User: A tryptophan, with its broad indole ring, sits on a helix in the site I want to bind. My target is a DUF3037 domain-containing protein from Bacteroidota: MQGKHLYEYAILRVVPRVEREEFINVGVLLCSKKENFLKCKVSLDITKLKALDSEADAQLFENYLDSLDQICQGKANGSPISQQDAPSRFRWLTANRSSMIQTSRPHGGFSDNLDATLEELFQLFVQ

My starting design is a 78-residue minibinder: SMAEITKELYKKLKENPENAKEIIKEYIKKLKKEMSKVEEGSKEYFDYKFPIDYFQSILPLPKEELKQLLKQIIKLAQ

In silico complex, binder last:
């Protein structure tokens, strides 16, 4: 039986050294076009980051993720990206090809409660 | 501020949409100038870098496609 809300999600990944093809999952983006819903949940585990690259600059990744999270939230900070609707912000966030922060391809699903689904996906893939 | 620069972008695009590419190039230039005043890799740096990257990525679009995209962006910003 389908839930009431069609959604897409993508996993946020930190890639400390691209040449090693290693990453850690650090967050989930969840979007529902019909609900104009976009939220993300992010947590960077410094121990995991340092295990992949002991010389990684954790603050650099945190700054990037903080700025990305503001776009996800649609904060009124003067950024033209943040002013776009939720599906447009989701497309930009998942199409952005940074070497240091990457995303999985989007995956679809159905949900009765988008906030609960975001939490479940976060626990599954990031925690 | 980025808010003032972005407001100016929307005003110029509404007034003169046929010059969209030149208006976007000038917007990028202004944002790069502000970005150079902040520490590379800071949160403020990425706050400027993200819209710079976005507008650079749409510049290659054909003129009419770009104008339609910008019209939608301005409408959504209201």

How do they meet?

Advisor: All structures and outcomes here are computed, so they are plausible but untested. The tryptophan is target W92. Binder helix 3 lies against it and the target helix bearing Y64 and S67, while binder helices 1 and 4 reach the target stretch from G78 to D85. Each mutant edits the best binder so far, called the reference.

User: The first mutant has T to S at position 6 and L to R at position 76. True or false: it binds about as well as the reference?

Advisor: False; predicted binding is worse. On helix 1, serine keeps threonine's hydrogen bond to the target's G78 backbone but, lacking the methyl, loses target P80. On helix 4, arginine extends leucine's contact with target D85 to Q83 and Q84, without forming a salt bridge. Either edit could be responsible.

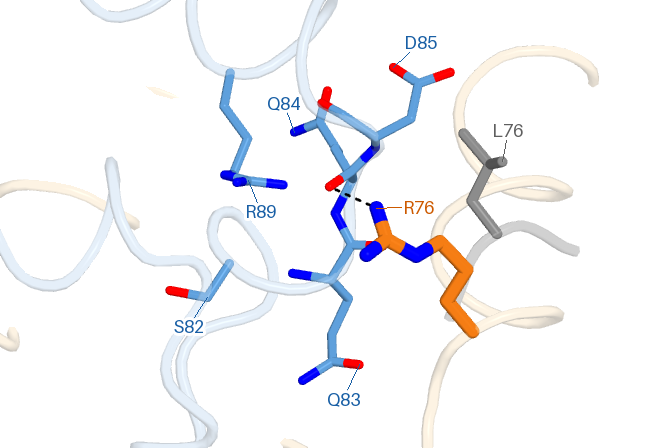
L to R at position 76 near target Q83, Q84 and D85, with the old side chain gray, the new one orange and target residues blue. Only one of the repeated predictions is pictured each time, with dashes for its possible hydrogen bonds; the text counts only contacts that most of the models share.

User: Would M to Q at position 2, K to H at position 43 and F to L at position 46 strengthen binding?

Advisor: No, predicted binding is far weaker, with no reliable placement on the target. In the reference, M2 touches target G78 and S79. On helix 3, K43 hydrogen-bonds to target Q70, and F46 covers target L60, N63 and Y64. The shorter replacements may not reach those partners.

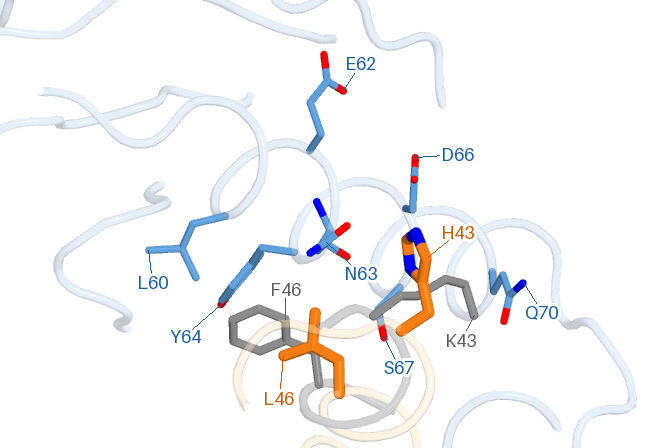
K to H at position 43 and F to L at position 46, overlaid on the reference pose near target Y64, D66 and Q70.

User: Would you keep or drop D to N at position 47 with Y to F at position 54?

Advisor: Drop them; predicted binding suffers greatly. Asparagine still hydrogen-bonds to target S67, though the backbone bond there disappears, and phenylalanine still lies against target I81 and W92. Binder K43 also leaves target D66 and S67. The lost charge or hydroxyl may matter, but these modest contact changes hardly explain so large a fall.

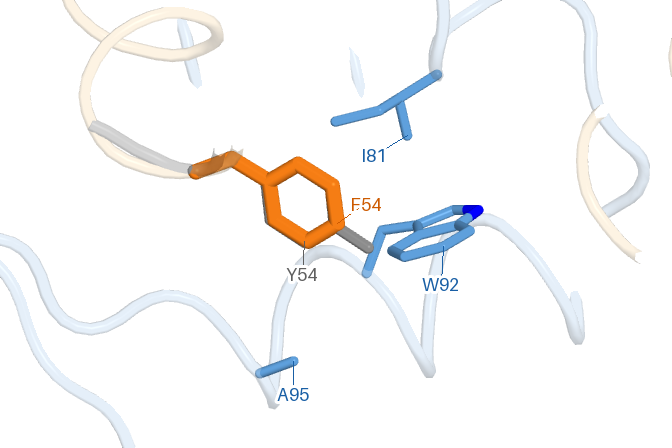
Y to F at position 54 near target I81 and W92, with the old binder overlaid on the new pose.

User: My colleague expects poorer binding from A to Q at position 3, Y to V at position 10 and K to Y at position 43. Is that so?

Advisor: Yes, far poorer in the model, which finds no convincing arrangement. A3 only grazes target G78, but Y10 hydrogen-bonds to target Q83, which valine's side chain cannot do. Tyrosine at 43 puts a rigid ring where a flexible, positive chain runs along target D66, S67 and Q70.

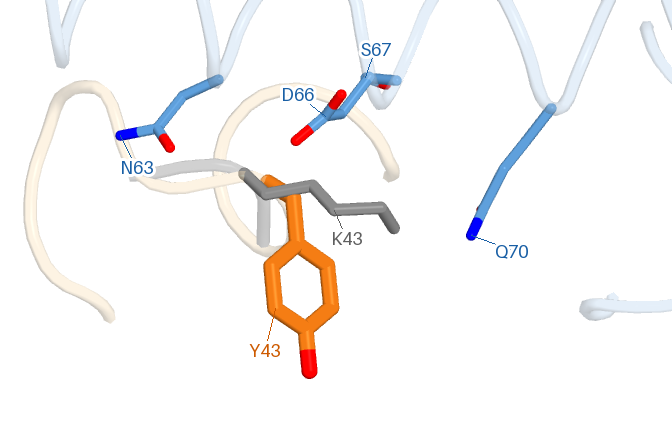
K to Y at position 43, overlaid on the reference pose near target D66, S67 and Q70.

User: Which way does affinity move with F to Y at position 50, Y to M at position 54 and F to W at position 55?

Advisor: Sharply downward, by prediction, and the docking becomes uncertain. F50 sits among target Y64, S67, L68, I71 and W92, where an added hydroxyl may not fit. Y54 loses the ring that meets target I81 and W92, and F55 grows bulkier beside target P80. Their effects cannot be separated.

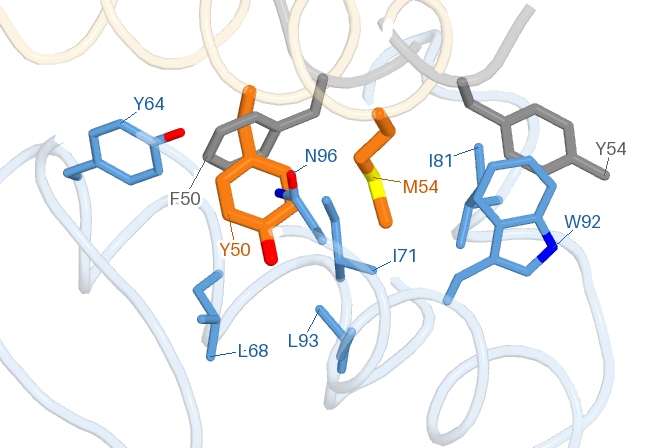
F to Y at position 50 and Y to M at position 54, near target Y64, I81 and W92.

User: True or false: T to V at position 6 with K to L at position 30 leaves binding about equal?

Advisor: False; computed binding is worse. Valine has threonine's shape without its hydroxyl, and it loses both the bond to the target's G78 backbone and the contact with target P80. Position 30, on helix 2, has no lasting target contact either way, so position 6 is the likelier cause.

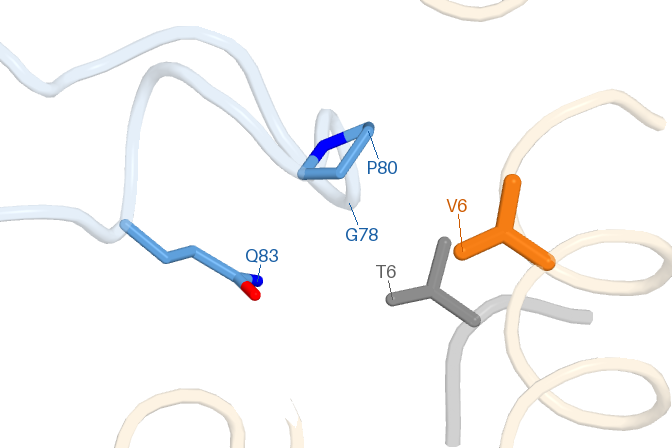
T to V at position 6, near target G78 and P80.

User: If the binder carries K to M at position 49 and P to D at position 51, does binding strengthen?

Advisor: Yes, it is predicted to, and this becomes the reference. Methionine rests against target Y64, whereas lysine had no stable partner. Aspartate gives up most of proline's contact with target P80 and I81, but removing a proline may relax helix 3. Binder Y54 also gains a hydrogen bond to target Q84.

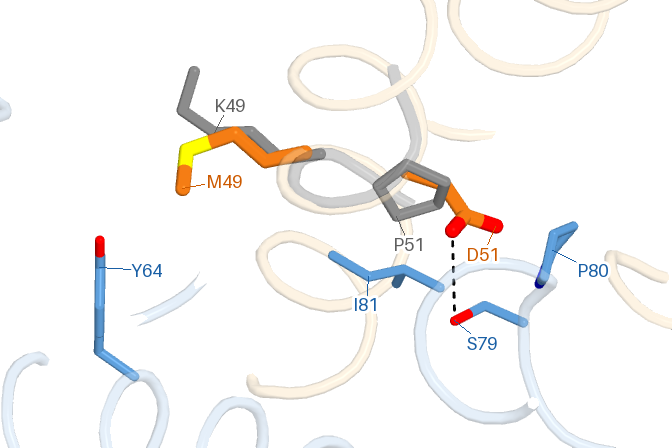
P to D at position 51 and K to M at position 49, near target Y64, P80 and I81.

User: Keep or drop T to L at position 6 with F to I at position 50?

Advisor: Drop them; modelled binding declines. Leucine only brushes target P80, which threonine sat against. Isoleucine keeps target Y64, S67 and I71 and picks up W92, but loses L68, perhaps because its branched shape reaches less deeply.

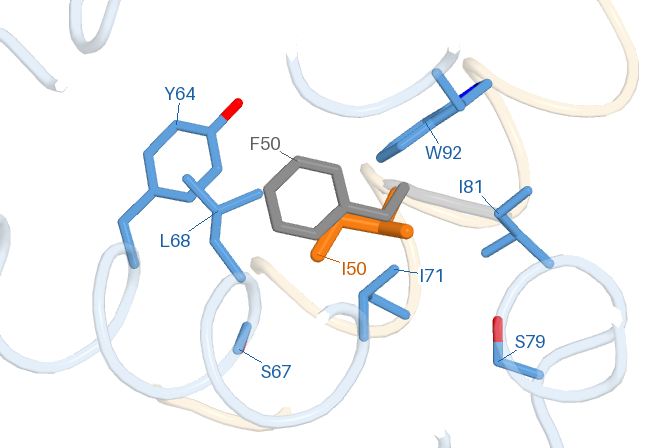
F to I at position 50, near target Y64, L68, I71 and W92.

User: My colleague thinks M to K at position 49 with F to N at position 50 binds more poorly. Do you agree?

Advisor: No, predicted binding is comparable, and the reference stays. Lysine scarcely meets target Y64. Asparagine loses target Y64 and L68 but hydrogen-bonds to S67 and touches I71 and W92. That bond may offset the lost nonpolar contact, so position 50 apparently need not be aromatic.

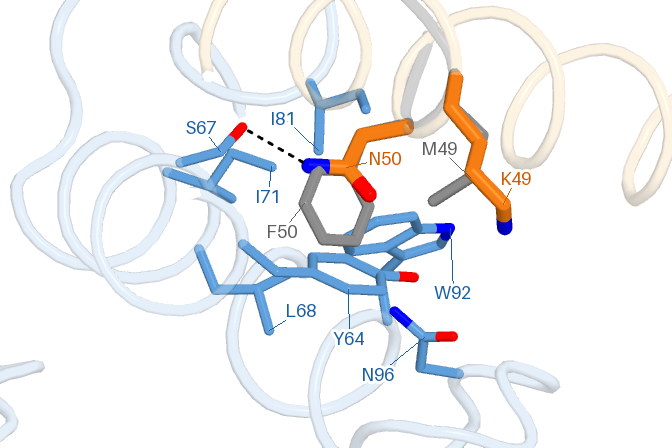
F to N at position 50 and M to K at position 49, near target Y64, S67 and W92.

User: In which direction do S to D at position 57 and L to A at position 76 shift affinity?

Advisor: Upward, in the prediction, making this the reference. Serine simply rested against target W92, whereas aspartate hydrogen-bonds to it, presumably through the indole NH. Alanine touches target Q83 instead of Q84, and its small size may let helix 4 settle closer. Either or both could help.

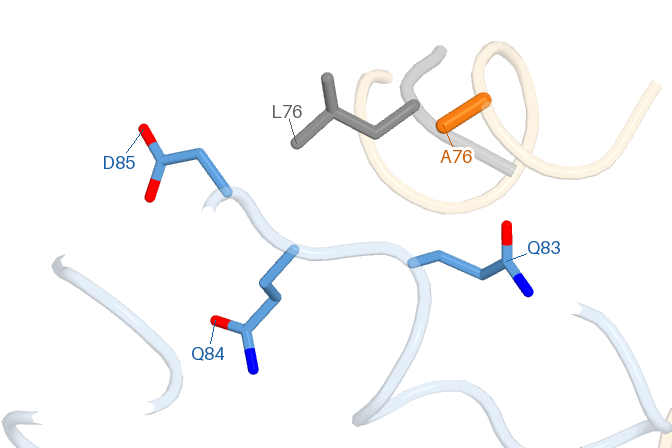
L to A at position 76, near target Q83, Q84 and D85.

User: True or false: F to L at position 46 with D to I at position 51 binds about like the reference?

Advisor: False; binding is predicted to be far worse, with no dependable pose. Leucine removes the ring covering target L60, N63 and Y64, while isoleucine puts a nonpolar branch at the fringe of target S79, P80 and I81. Both mutants with leucine at 46 fare badly, which implicates it, though it never appears alone.

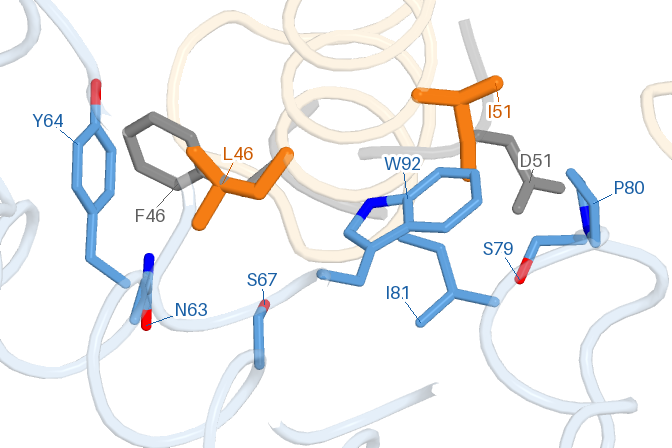
F to L at position 46 and D to I at position 51, near target N63, Y64 and P80.

User: Would T to N at position 6, Y to W at position 27 and I to V at position 74 tighten binding?

Advisor: No, expected binding stays about the same, so the reference stands. Asparagine loses target P80 but bonds to the backbones of both N77 and G78, plausibly an even trade. Position 27 loses a faint touch on target P80, and position 74 has no persistent contact before or after.

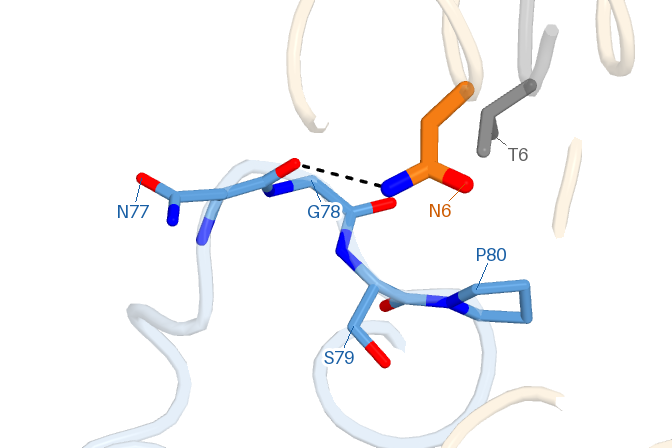
T to N at position 6, near target N77, G78 and P80.

User: Would you keep F to L at position 50, D to E at position 53 and F to L at position 55?

Advisor: Keep them as the new reference; predicted binding improves. L50 retains all of phenylalanine's target partners. The longer E53 trades contact with target W92 for a hydrogen bond to N96, while L55 mostly withdraws from target P80. Binder K43 gains a salt bridge to target D66, and binder Y10 bonds to the target's G78 backbone. These polar links may explain the gain.

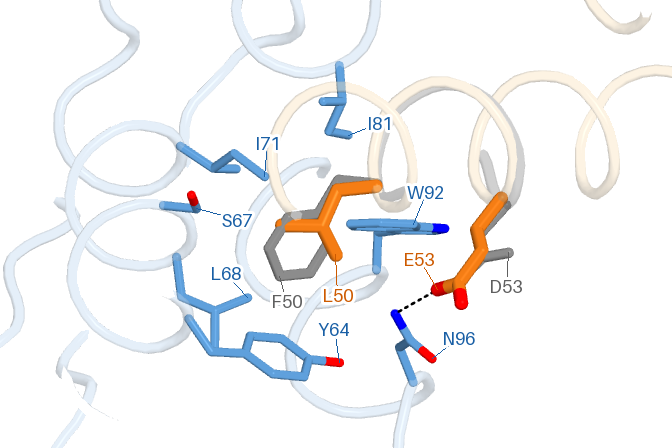
F to L at position 50 and D to E at position 53, near target L68, W92 and N96.

User: My colleague expects weaker binding from Y to L at position 10, M to F at position 49 and I to F at position 73. Does that hold?

Advisor: Yes, the prediction is weaker. Leucine loses tyrosine's backbone bond and its contacts with target G78 and P80. The phenylalanines keep their predecessors' partners: target Y64 for position 49, target P80 and Q83 for position 73. That points to position 10, although binder Y54 also loses its bond to target Q84.

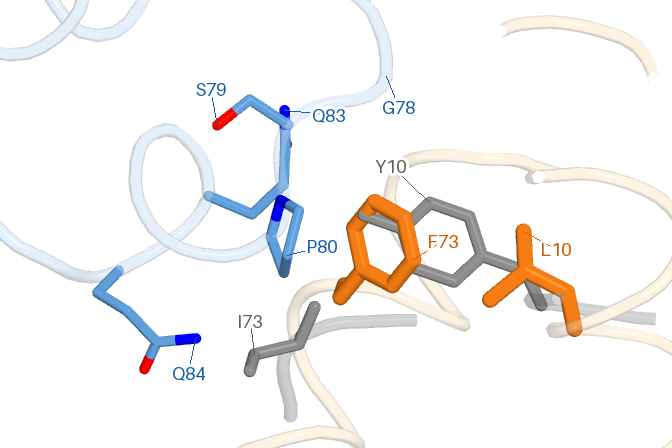
I to F at position 73 and Y to L at position 10, near target G78, P80 and Q83.

User: Where does affinity go with T to L at position 6 and K to Y at position 43?

Advisor: Steeply down, according to the model, which cannot place the binder with confidence. T6 here only touches target G78, but K43 forms the salt bridge with target D66 and hydrogen-bonds to S67 and Q70. Tyrosine cannot supply that charge, making it the stronger suspect.

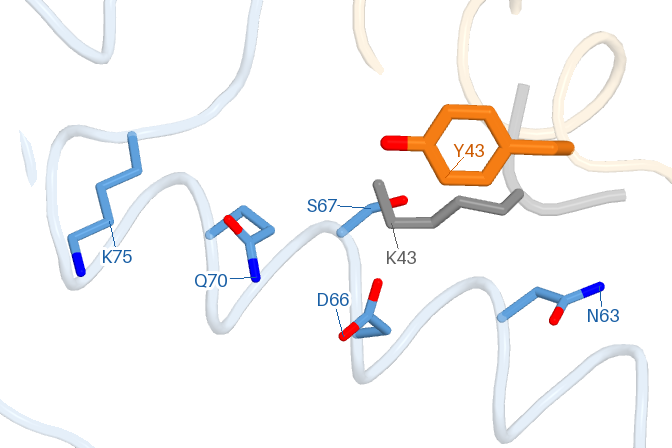
K to Y at position 43, near target D66, S67 and Q70.

User: True or false: D to R at position 47, L to F at position 50 and Y to L at position 54 leave binding about equal?

Advisor: False; computed binding is far worse. Arginine loses aspartate's hydrogen bond to target S67, and leucine keeps tyrosine's neighbours but loses its bond to target Q84. Phenylalanine misses target L68, yet it served in earlier references, so the other edits seem likelier causes. Binder K43 also loses its bond to target Q70.

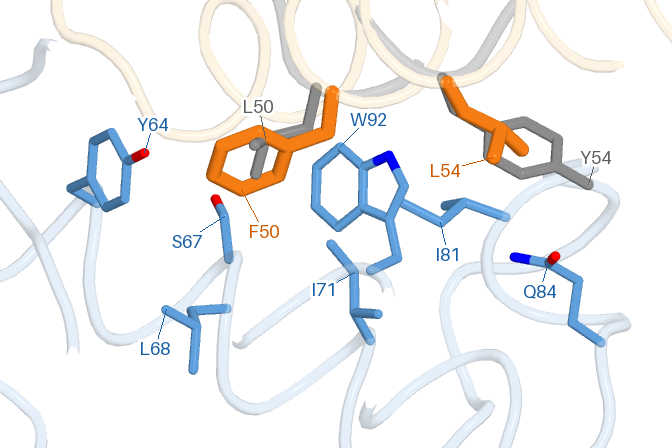
L to F at position 50 and Y to L at position 54, near target L68, Q84 and W92.

User: Which design is best overall, and what does this target want?

Advisor: The best carries M49, L50, D51, E53, L55, D57 and A76, and is predicted to bind far better than the start, with a confidently modelled interface: SMAEITKELYKKLKENPENAKEIIKEYIKKLKKEMSKVEEGSKEYFDYMLDIEYLQDILPLPKEELKQLLKQIIKAAQ

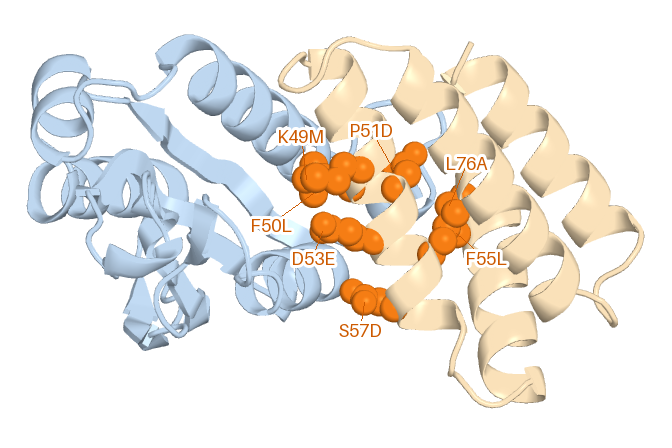
The final complex, with the target pale blue, the binder pale orange and side chains that differ from the start as orange spheres.

The predictions favor an interface carried by binder helix 3: lysine at 43 for target D66 and Q70, phenylalanine at 46 over target L60 and Y64, aspartate at 47 for target S67, and tyrosine at 54 against target W92 and Q84. Leucine suits position 50, beside target L68 and I71, though phenylalanine and asparagine are tolerated. Acidic side chains at 51, 53 and 57 hydrogen-bond to target S79, N96 and W92.

At the target's G78 loop, they favor tyrosine at binder position 10 and threonine or asparagine at 6, with alanine at 76 beside target Q83. Since every mutant combines edits, these preferences are inferences. They argue against a purely nonpolar side chain at 6, a ring at 43, a changed charge at 47, and giving up F46 or either tyrosine at 10 and 54.